# Edits to a minibinder against an Anoxybacillus DUF3990 protein

The target was a DUF3990 domain-containing protein from Anoxybacillus.

Target sequence: MLNCFKKSFHGTIDVYAYSILENIDIKKGRHFTDFGQGFYVTSSYDQAKEWAMKKYRDHLNSISETKPAIVQLWLDIEALSRYVKSALIFERPDDKWSEFIYNCRKYGRKNVMYHSHDFVCGPLADGKIVPLMNKVERNEISLLEFKRHILPRGNIVNQLSLHTEEALAYVLHKEVHIIETFKISS

Starting binder: SDDDFDDFLEFIKKQKDKYKKGEIDDDFKLEILDVYDESPDEFEYFFDIFKKVKSSSHHHHHSSSHFFIEEYFDEEFFKFLKKLFKKYLKKYPY

Modelled complex:
């Protein structure tokens, strides 16, 4: 699993892609995420493109003349896995993975990290996380039902979250690729 | 899907009601931002519907959709949401 991230992708917009090329700042990561605040990459170009297109759409009303972009990263995975102090790897979307995501998102609602790992690797969650978490907290569904609803529905796509400067030290190289867009009237 | 958008509309109504009561604390903002991260396309579609209703076109897409639109819309709340999202995207661009 981890070797798939030797070549990794982060989907964003051009303005932020060039900022990321210059320096990755963990504190610019959102707290309400599957593994908590960090810098997220995927081994799937198509998934990163979906991330880029989503962020592009989010910014159409806020930043004029922006374009979707991919930051391609080259990671020293062998050194990363050998020398960081702590790591967590989920090979499958199992009960441990689901429970970890629940806790990361629960803590993330309060802008708090659930864990102190240097990196976390595992499947992307699927589903409508906020309504499901609210139902768990109100005892309307069980944690087991929550875990079932966040399971990937199609092909499993994996993500790697970098949470510390120590993990970021193993990013060897970065390139920015602008995604060509056609004007969309709607 | 229609079920996803119905769930979204119920969330919006709940947050609008809290906003109008002045229940505007950090937990309120974070809950909205959590949904925004998950469902930005739903927010965009919702704002587009609001724009159409405000133009007073008297257009009926479907009776059920038009009926719920009046229940969920408030101009001050929408301006609040857009300002909140702009600040959030600037602070957390990743």
């Amino acid at each position: 699993m981890l070797n798939c991230f030797k070549k990794s992708f982060h989907g964003t917009i051009d303005v932020y892609a060039y900022s990321i090329l210059e320096n990755i700042d963990i504190k610019k990561g959102r707290h309400f995420t599957d593994f908590g605040q960090g810098f997220y990459v995927t081994s799937s170009y198509d998934q990163a493109k979906e991330w880029a297109m989503k962020k592009y759409r989010d910014h159409l009303n806020s930043i004029s003349e922006t374009k979707p972009a991919i930051v391609q990263l080259w990671l020293d995975i062998e050194a990363l896995s050998r020398y960081v102090k702590s790591a967590l790897i989920f090979e499958r979307p199992d009960d441990k993975w689901s429970e970890f995501i629940y806790n990361c998102r629960k803590y993330g609602r309060k802008n708090v990290m659930y864990h102190s790992h240097d990196f976390v690797c595992g499947p992307l969650a699927d589903g409508k996380i906020v309504p499901l978490m609210n139902k768990v907290e109100r005892n309307e569904i069980s944690l087991l039902e929550f875990k079932r609803h966040i399971l990937p529905r199609g092909n499993i796509v994996n993500q790697l979250s970098l949470h510390t400067e120590e993990a970021l030290a193993y990013v060897l190289h970065k390139e920015v690729h602008i995604i060509e867009t056609f004007k969309i009237s709607s | 899907s229609d079920d996803d958008f119905d769930d979204f509309l119920e969330f919006i109504k709940k947050q609008k009601d809290k906003y109008k009561k002045g229940e505007i604390d950090d937990d309120f903002k974070l809950e909205i931002l959590d949904v925004y991260d998950e469902s930005p396309d739903e927010f965009e579609y919702f704002f587009d519907i609001f724009k159409k209703v405000k133009s007073s076109s008297h257009h009926h897409h479907h009776s059920s959709s038009h009926f719920f639109i009046e229940e969920y819309f408030d101009e001050e709340f929408f301006k609040f949401l857009k300002k909140l999202f702009k600040k959030y995207l600037k602070k957390y661009p990743y």

All structures and binding effects described here were computed, not measured, and remain predictions however reasonable they seem.

## Round 1: Asp37Glu and Tyr88Ser

With Asp37Glu and Tyr88Ser, the binder ranked lower than the starting design, which remained the working design. Asp37, in helix 2, had formed a salt bridge with target Arg30 and a backbone hydrogen bond to target Lys54. Tyr88, in helix 5, had rested against the same arginine. The variant could not be placed reliably, so whether the longer acid or the missing ring was responsible stayed unknown.

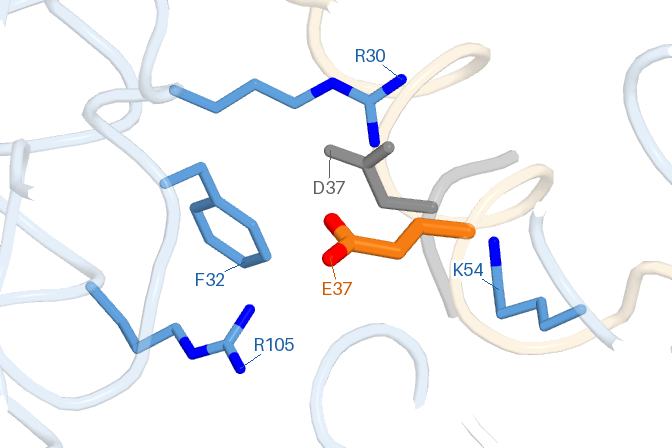
Asp37Glu with target Arg30, Phe32, Lys54 and Arg105, showing the old side chain in gray, the new in orange and target residues in blue. Only one of the repeated predictions is pictured each time, with dashes for its possible hydrogen bonds; the text goes by what most predictions agree on, which may be fewer bonds.

## Round 2: Tyr94Asp

Tyr94Asp made the design less likely to bind, by the model, and was dropped. The binder's C-terminal tyrosine had nestled among target Ile20, Ile24, Asp25, Lys28, Gly29 and Phe39, with a hydrogen bond to the Asp25 backbone. No dependable binding mode emerged for the variant, probably because a small, charged side chain could not fill this partly hydrophobic pocket.

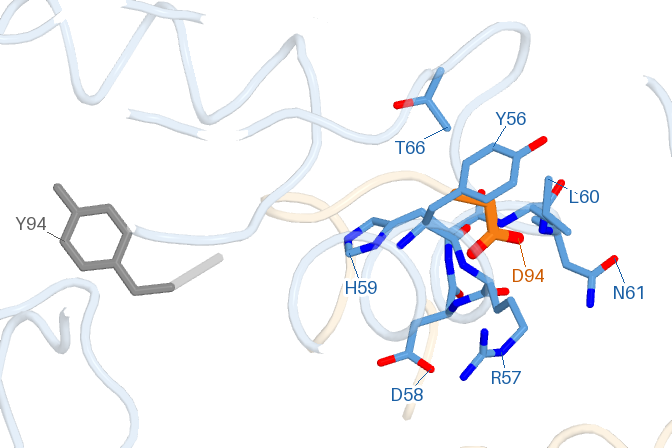
Tyr94Asp laid onto the earlier design's pose, with target Tyr56 through Asn61 and Thr66.

## Round 3: Tyr94Glu

Tyr94Glu was also expected to hurt and was set aside. Again the binder's position on the target was uncertain. Glutamate reaches farther than aspartate, but that length apparently could not replace the tyrosine's broad ring and hydroxyl.

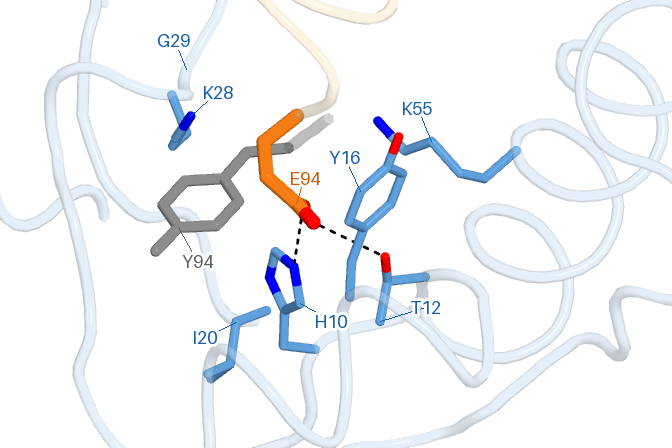
Tyr94Glu with nearby target residues, including Tyr16, Ile20, Lys28 and Lys55.

## Round 4: Leu30Asn and Val35Tyr

After Leu30Asn and Val35Tyr, computed binding went up, and both entered the working design. These helix 2 positions had only grazed the target. Asn30 now made hydrogen bonds to target Asn111 and the Arg109 backbone, while Tyr35 lay against target Val130 and Pro131. A polar group by a polar patch and a larger ring by a nonpolar one both made chemical sense, but their contributions were not separated.

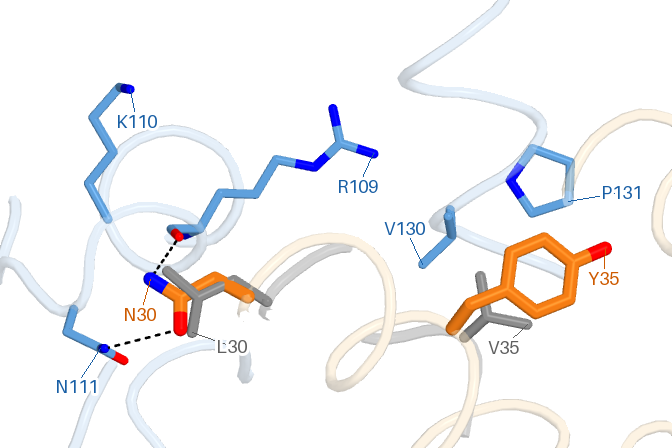
Leu30Asn and Val35Tyr with target Arg109, Lys110, Asn111, Val130 and Pro131.

## Round 5: Asp7Glu and Glu31Leu

Asp7Glu and Glu31Leu together improved the modelled interface and were kept. In helix 1, Asp7 had scarcely reached target Pro131 and Lys135, whereas the longer Glu7 packed against the proline. Position 31, in helix 2, remained only lightly engaged near target Asn134. Binder Pro40 and Asp41 also regained contacts with target Lys54 and Arg57, respectively. Neither edit could be credited alone.

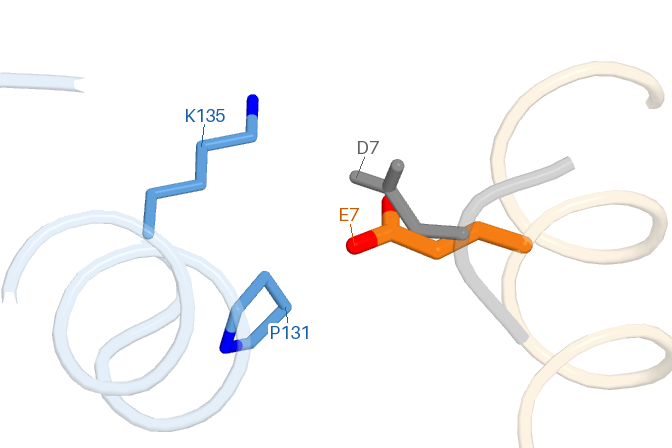
Asp7Glu with target Pro131 and Lys135.

## Round 6: Asn30Glu and Pro93Trp

The variant carrying Asn30Glu and Pro93Trp ranked lower and was discarded. Glu30 gave up the hydrogen bond to the target's Arg109 backbone and engaged target Arg30 and Asn111 instead. In the binder's tail, Trp93 kept proline's contacts with target Tyr16 and Lys28 and added Ser19, but its backbone hydrogen bond moved from Lys55 to Lys28. Binder Tyr92 lost its backbone bond to target Arg30, and binder Asp41 its salt bridge with Arg57. The new contacts may not have repaid those losses.

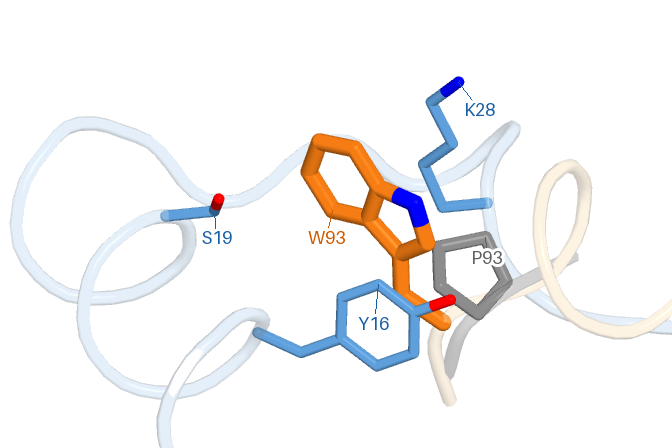
Pro93Trp with target Tyr16, Ser19 and Lys28.

## Round 7: Glu38Val and Leu89Ala

Glu38Val with Leu89Ala sent computed binding sharply down, and neither was retained. Glu38, in helix 2, had lain along target residues 128 to 130 and accepted hydrogen bonds from the Ile129 and Val130 backbone, which valine's side chain cannot do. Leu89, in helix 5, had touched target His59. Losing the carboxylate was a plausible cause, but the paired edits and the lack of a trustworthy structure left this unproven.

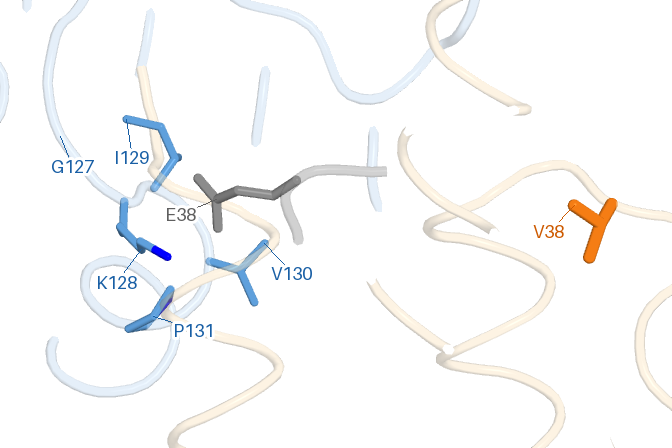
Glu38Val laid onto the earlier design's pose, with target Gly127 through Pro131.

## Round 8: Asn30Thr and Pro93Tyr

With Asn30Thr and Pro93Tyr, the modelled interface deteriorated, so the working design stood. Thr30 touched target Arg109 without bonding to its backbone. Tyr93 reached target Ser19, as tryptophan had, but binder Tyr92 lost its hold on target Arg30's backbone and on His31, and binder Tyr94 lost its backbone bond to Lys55. Proline's rigidity may have helped position the flanking tyrosines, although both rounds that replaced it also removed Asn30.

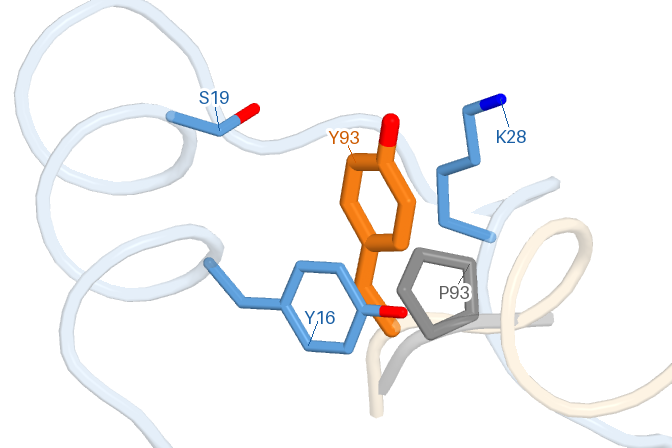
Pro93Tyr with target Tyr16, Ser19 and Lys28.

## Round 9: Glu44Ile

Glu44Ile was expected to help and joined the working design. This helix 3 residue traded a hydrogen bond with target Asn61 for packing against target Arg57, and binder Glu38 gained a backbone hydrogen bond to target Lys54. Arginine has a nonpolar stem beneath its charged tip, and covering it may have been worth more than a hydrogen bond for which water competes.

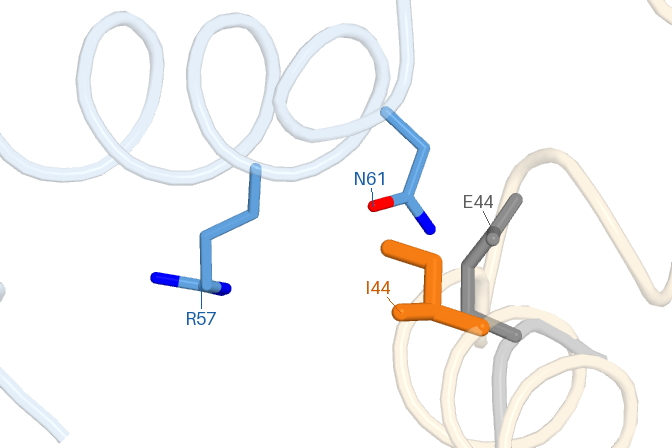
Glu44Ile with target Arg57 and Asn61.

## Round 10: Asp34Ala

Asp34Ala made binding more likely, by the model, and was carried forward. The helix 2 residue stayed against target Phe32 but lost its salt bridge with target Arg109, which binder Asn30 and Leu31 now packed against. Alanine favors helices and avoids placing a charge against a phenyl ring, which may have outweighed the lost ion pair. Binder Lys14 also came close to the like-charged target Arg138.

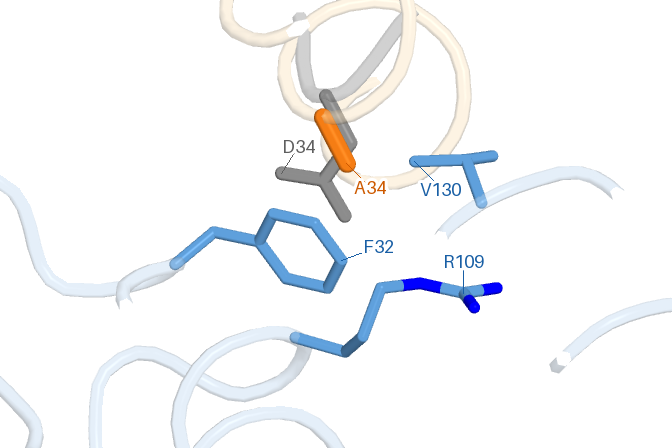
Asp34Ala with target Phe32, Arg109 and Val130.

## Round 11: Glu38Asp

Glu38Asp left computed binding essentially unchanged, and glutamate was retained. The shorter acid preserved the hydrogen bonds to the backbone of target Ile129 and Val130, though the bond to Lys54 and a few contacts elsewhere disappeared. This suggested that the carboxylate mattered more than the length of its side chain.

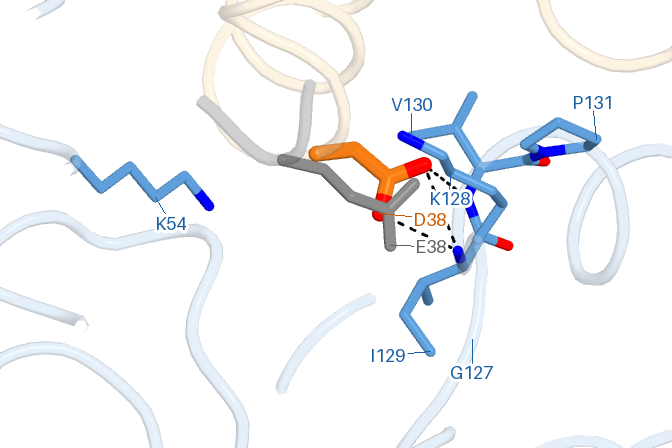
Glu38Asp with target Lys54 and Gly127 through Pro131.

## Round 12: Tyr94Phe

Tyr94Phe ranked far lower than the working design and was rejected. The ring still sat among target Ile20, Asp25, Lys28 and Phe39, and the backbone bonds to Lys28 and Lys55 survived. Gone were the hydrogen bond to the Asp25 backbone and the contact with Gly29. Since only a hydroxyl had been removed, the pocket appeared to need this polar anchor along with the ring, a combination neither acid had offered.

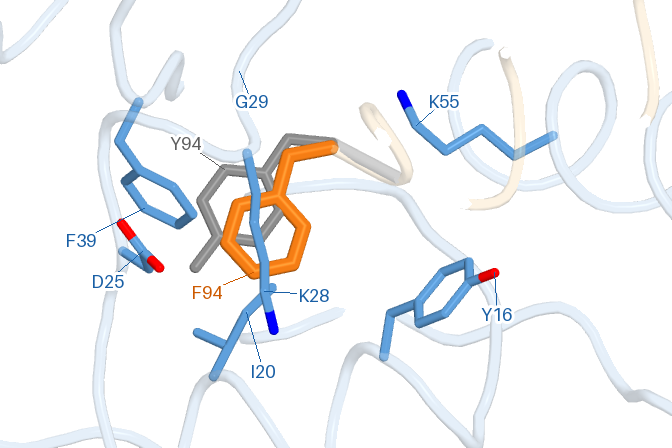
Tyr94Phe with nearby target residues, including Ile20, Asp25, Lys28, Gly29 and Phe39.

## Round 13: Lys14Glu and Leu89Lys

Lys14Glu and Leu89Lys raised computed binding, and both were adopted. In helix 1, Glu14 turned a likely repulsion from target Arg138 into a salt bridge. Lys89 kept leucine's contact with target His59 while adding a salt bridge to target Asp58 and a hydrogen bond to its backbone. Binder Glu7 also paired with target Lys135. Each edit matched a local charge, so either or both may have contributed.

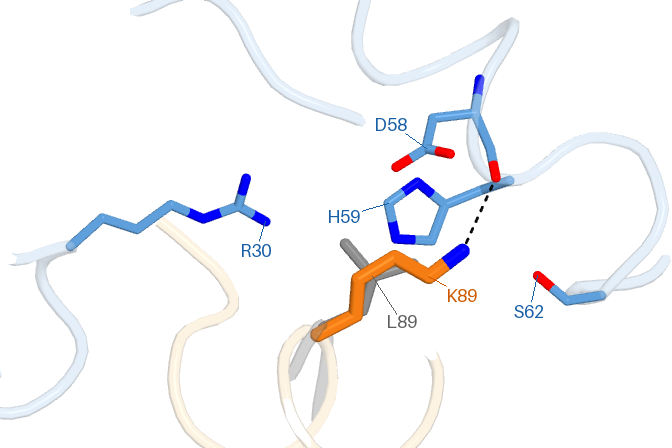
Leu89Lys with target Arg30, Asp58, His59 and Ser62.

## Round 14: Asp25Thr and Glu71Lys

Asp25Thr and Glu71Lys were expected neither to help nor to hurt, and were not taken up. Binder positions 25, in a loop, and 71, in helix 4, made no lasting contact with the target before or after, which probably explained the indifference. Binder Tyr92 merely exchanged a backbone hydrogen bond to target Arg30 for packing against it.

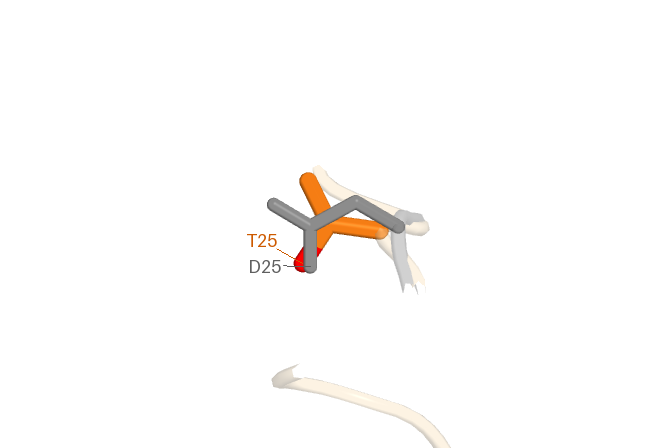
Asp25Thr, with no target residue near enough to be drawn.

## Round 15: Asp27Phe and Tyr88Glu

With Asp27Phe and Tyr88Glu, the modelled interface deteriorated markedly, and both were dropped. Phe27, in helix 2, lost aspartate's salt bridge with target Lys110 and lay against target Glu137 instead. Glu88 formed a salt bridge with target Arg30 but gave up tyrosine's packing on that residue and Phe32. Binder Asn30 and Leu33 also lost touch with Phe32. Weaker coverage of this ring, the lost lysine pairing or both could have been responsible.

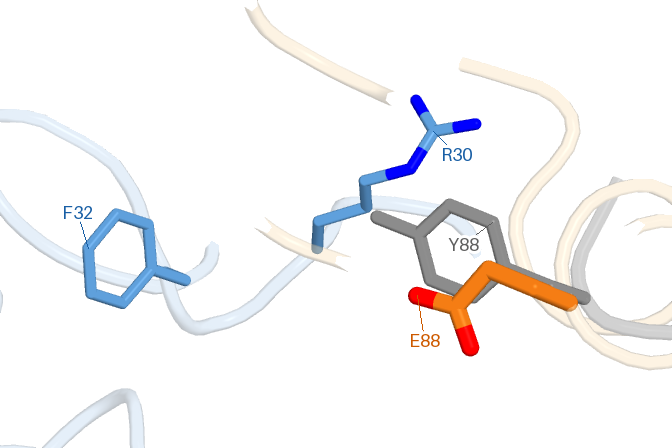
Tyr88Glu with target Arg30 and Phe32.

## The final design

The best design, from round 13, ranked far higher than the start and had a confidently predicted interface. It carried Asp7Glu, Lys14Glu, Leu30Asn, Glu31Leu, Asp34Ala, Val35Tyr, Glu44Ile and Leu89Lys.

Final binder: SDDDFDEFLEFIKEQKDKYKKGEIDDDFKNLILAYYDESPDEFIYFFDIFKKVKSSSHHHHHSSSHFFIEEYFDEEFFKFLKKLFKKYKKKYPY

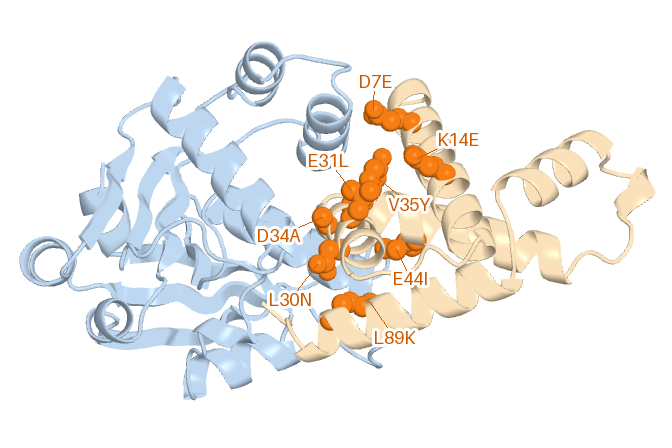
The final complex, with the target in pale blue, the binder in pale orange and side chains differing from the start as orange spheres.

## What the predictions favored against this target

The clearest predicted requirement was tyrosine at binder position 94, with its ring among target Ile20, Lys28 and Phe39 and its hydroxyl at the Asp25 backbone. Either acid served at position 38, facing the backbone of target Ile129 and Val130. Single edits also favored a small nonpolar residue at 34, against target Phe32, and a hydrophobic one at 44, against target Arg57.

Support for other positions came from paired edits and was less certain. The predictions favored acids at binder positions 7, 14, 27 and 37, opposite target Lys135, Arg138, Lys110 and Arg30, and lysine at 89, opposite target Asp58. They also favored asparagine at 30 and leucine at 31 by target Arg109, tyrosine at 35 over target Val130 and Pro131, and tyrosine at 88 over target Arg30 and Phe32.

The changes to avoid, by the model, were replacing Tyr94 with an acid or phenylalanine and, more tentatively, removing the acid at 38, the ring at 88 or the proline at 93. Although the site was rich in lysine and arginine, a salt bridge did not guarantee better predicted binding, and charge appeared most useful where it preserved packing and backbone hydrogen bonds.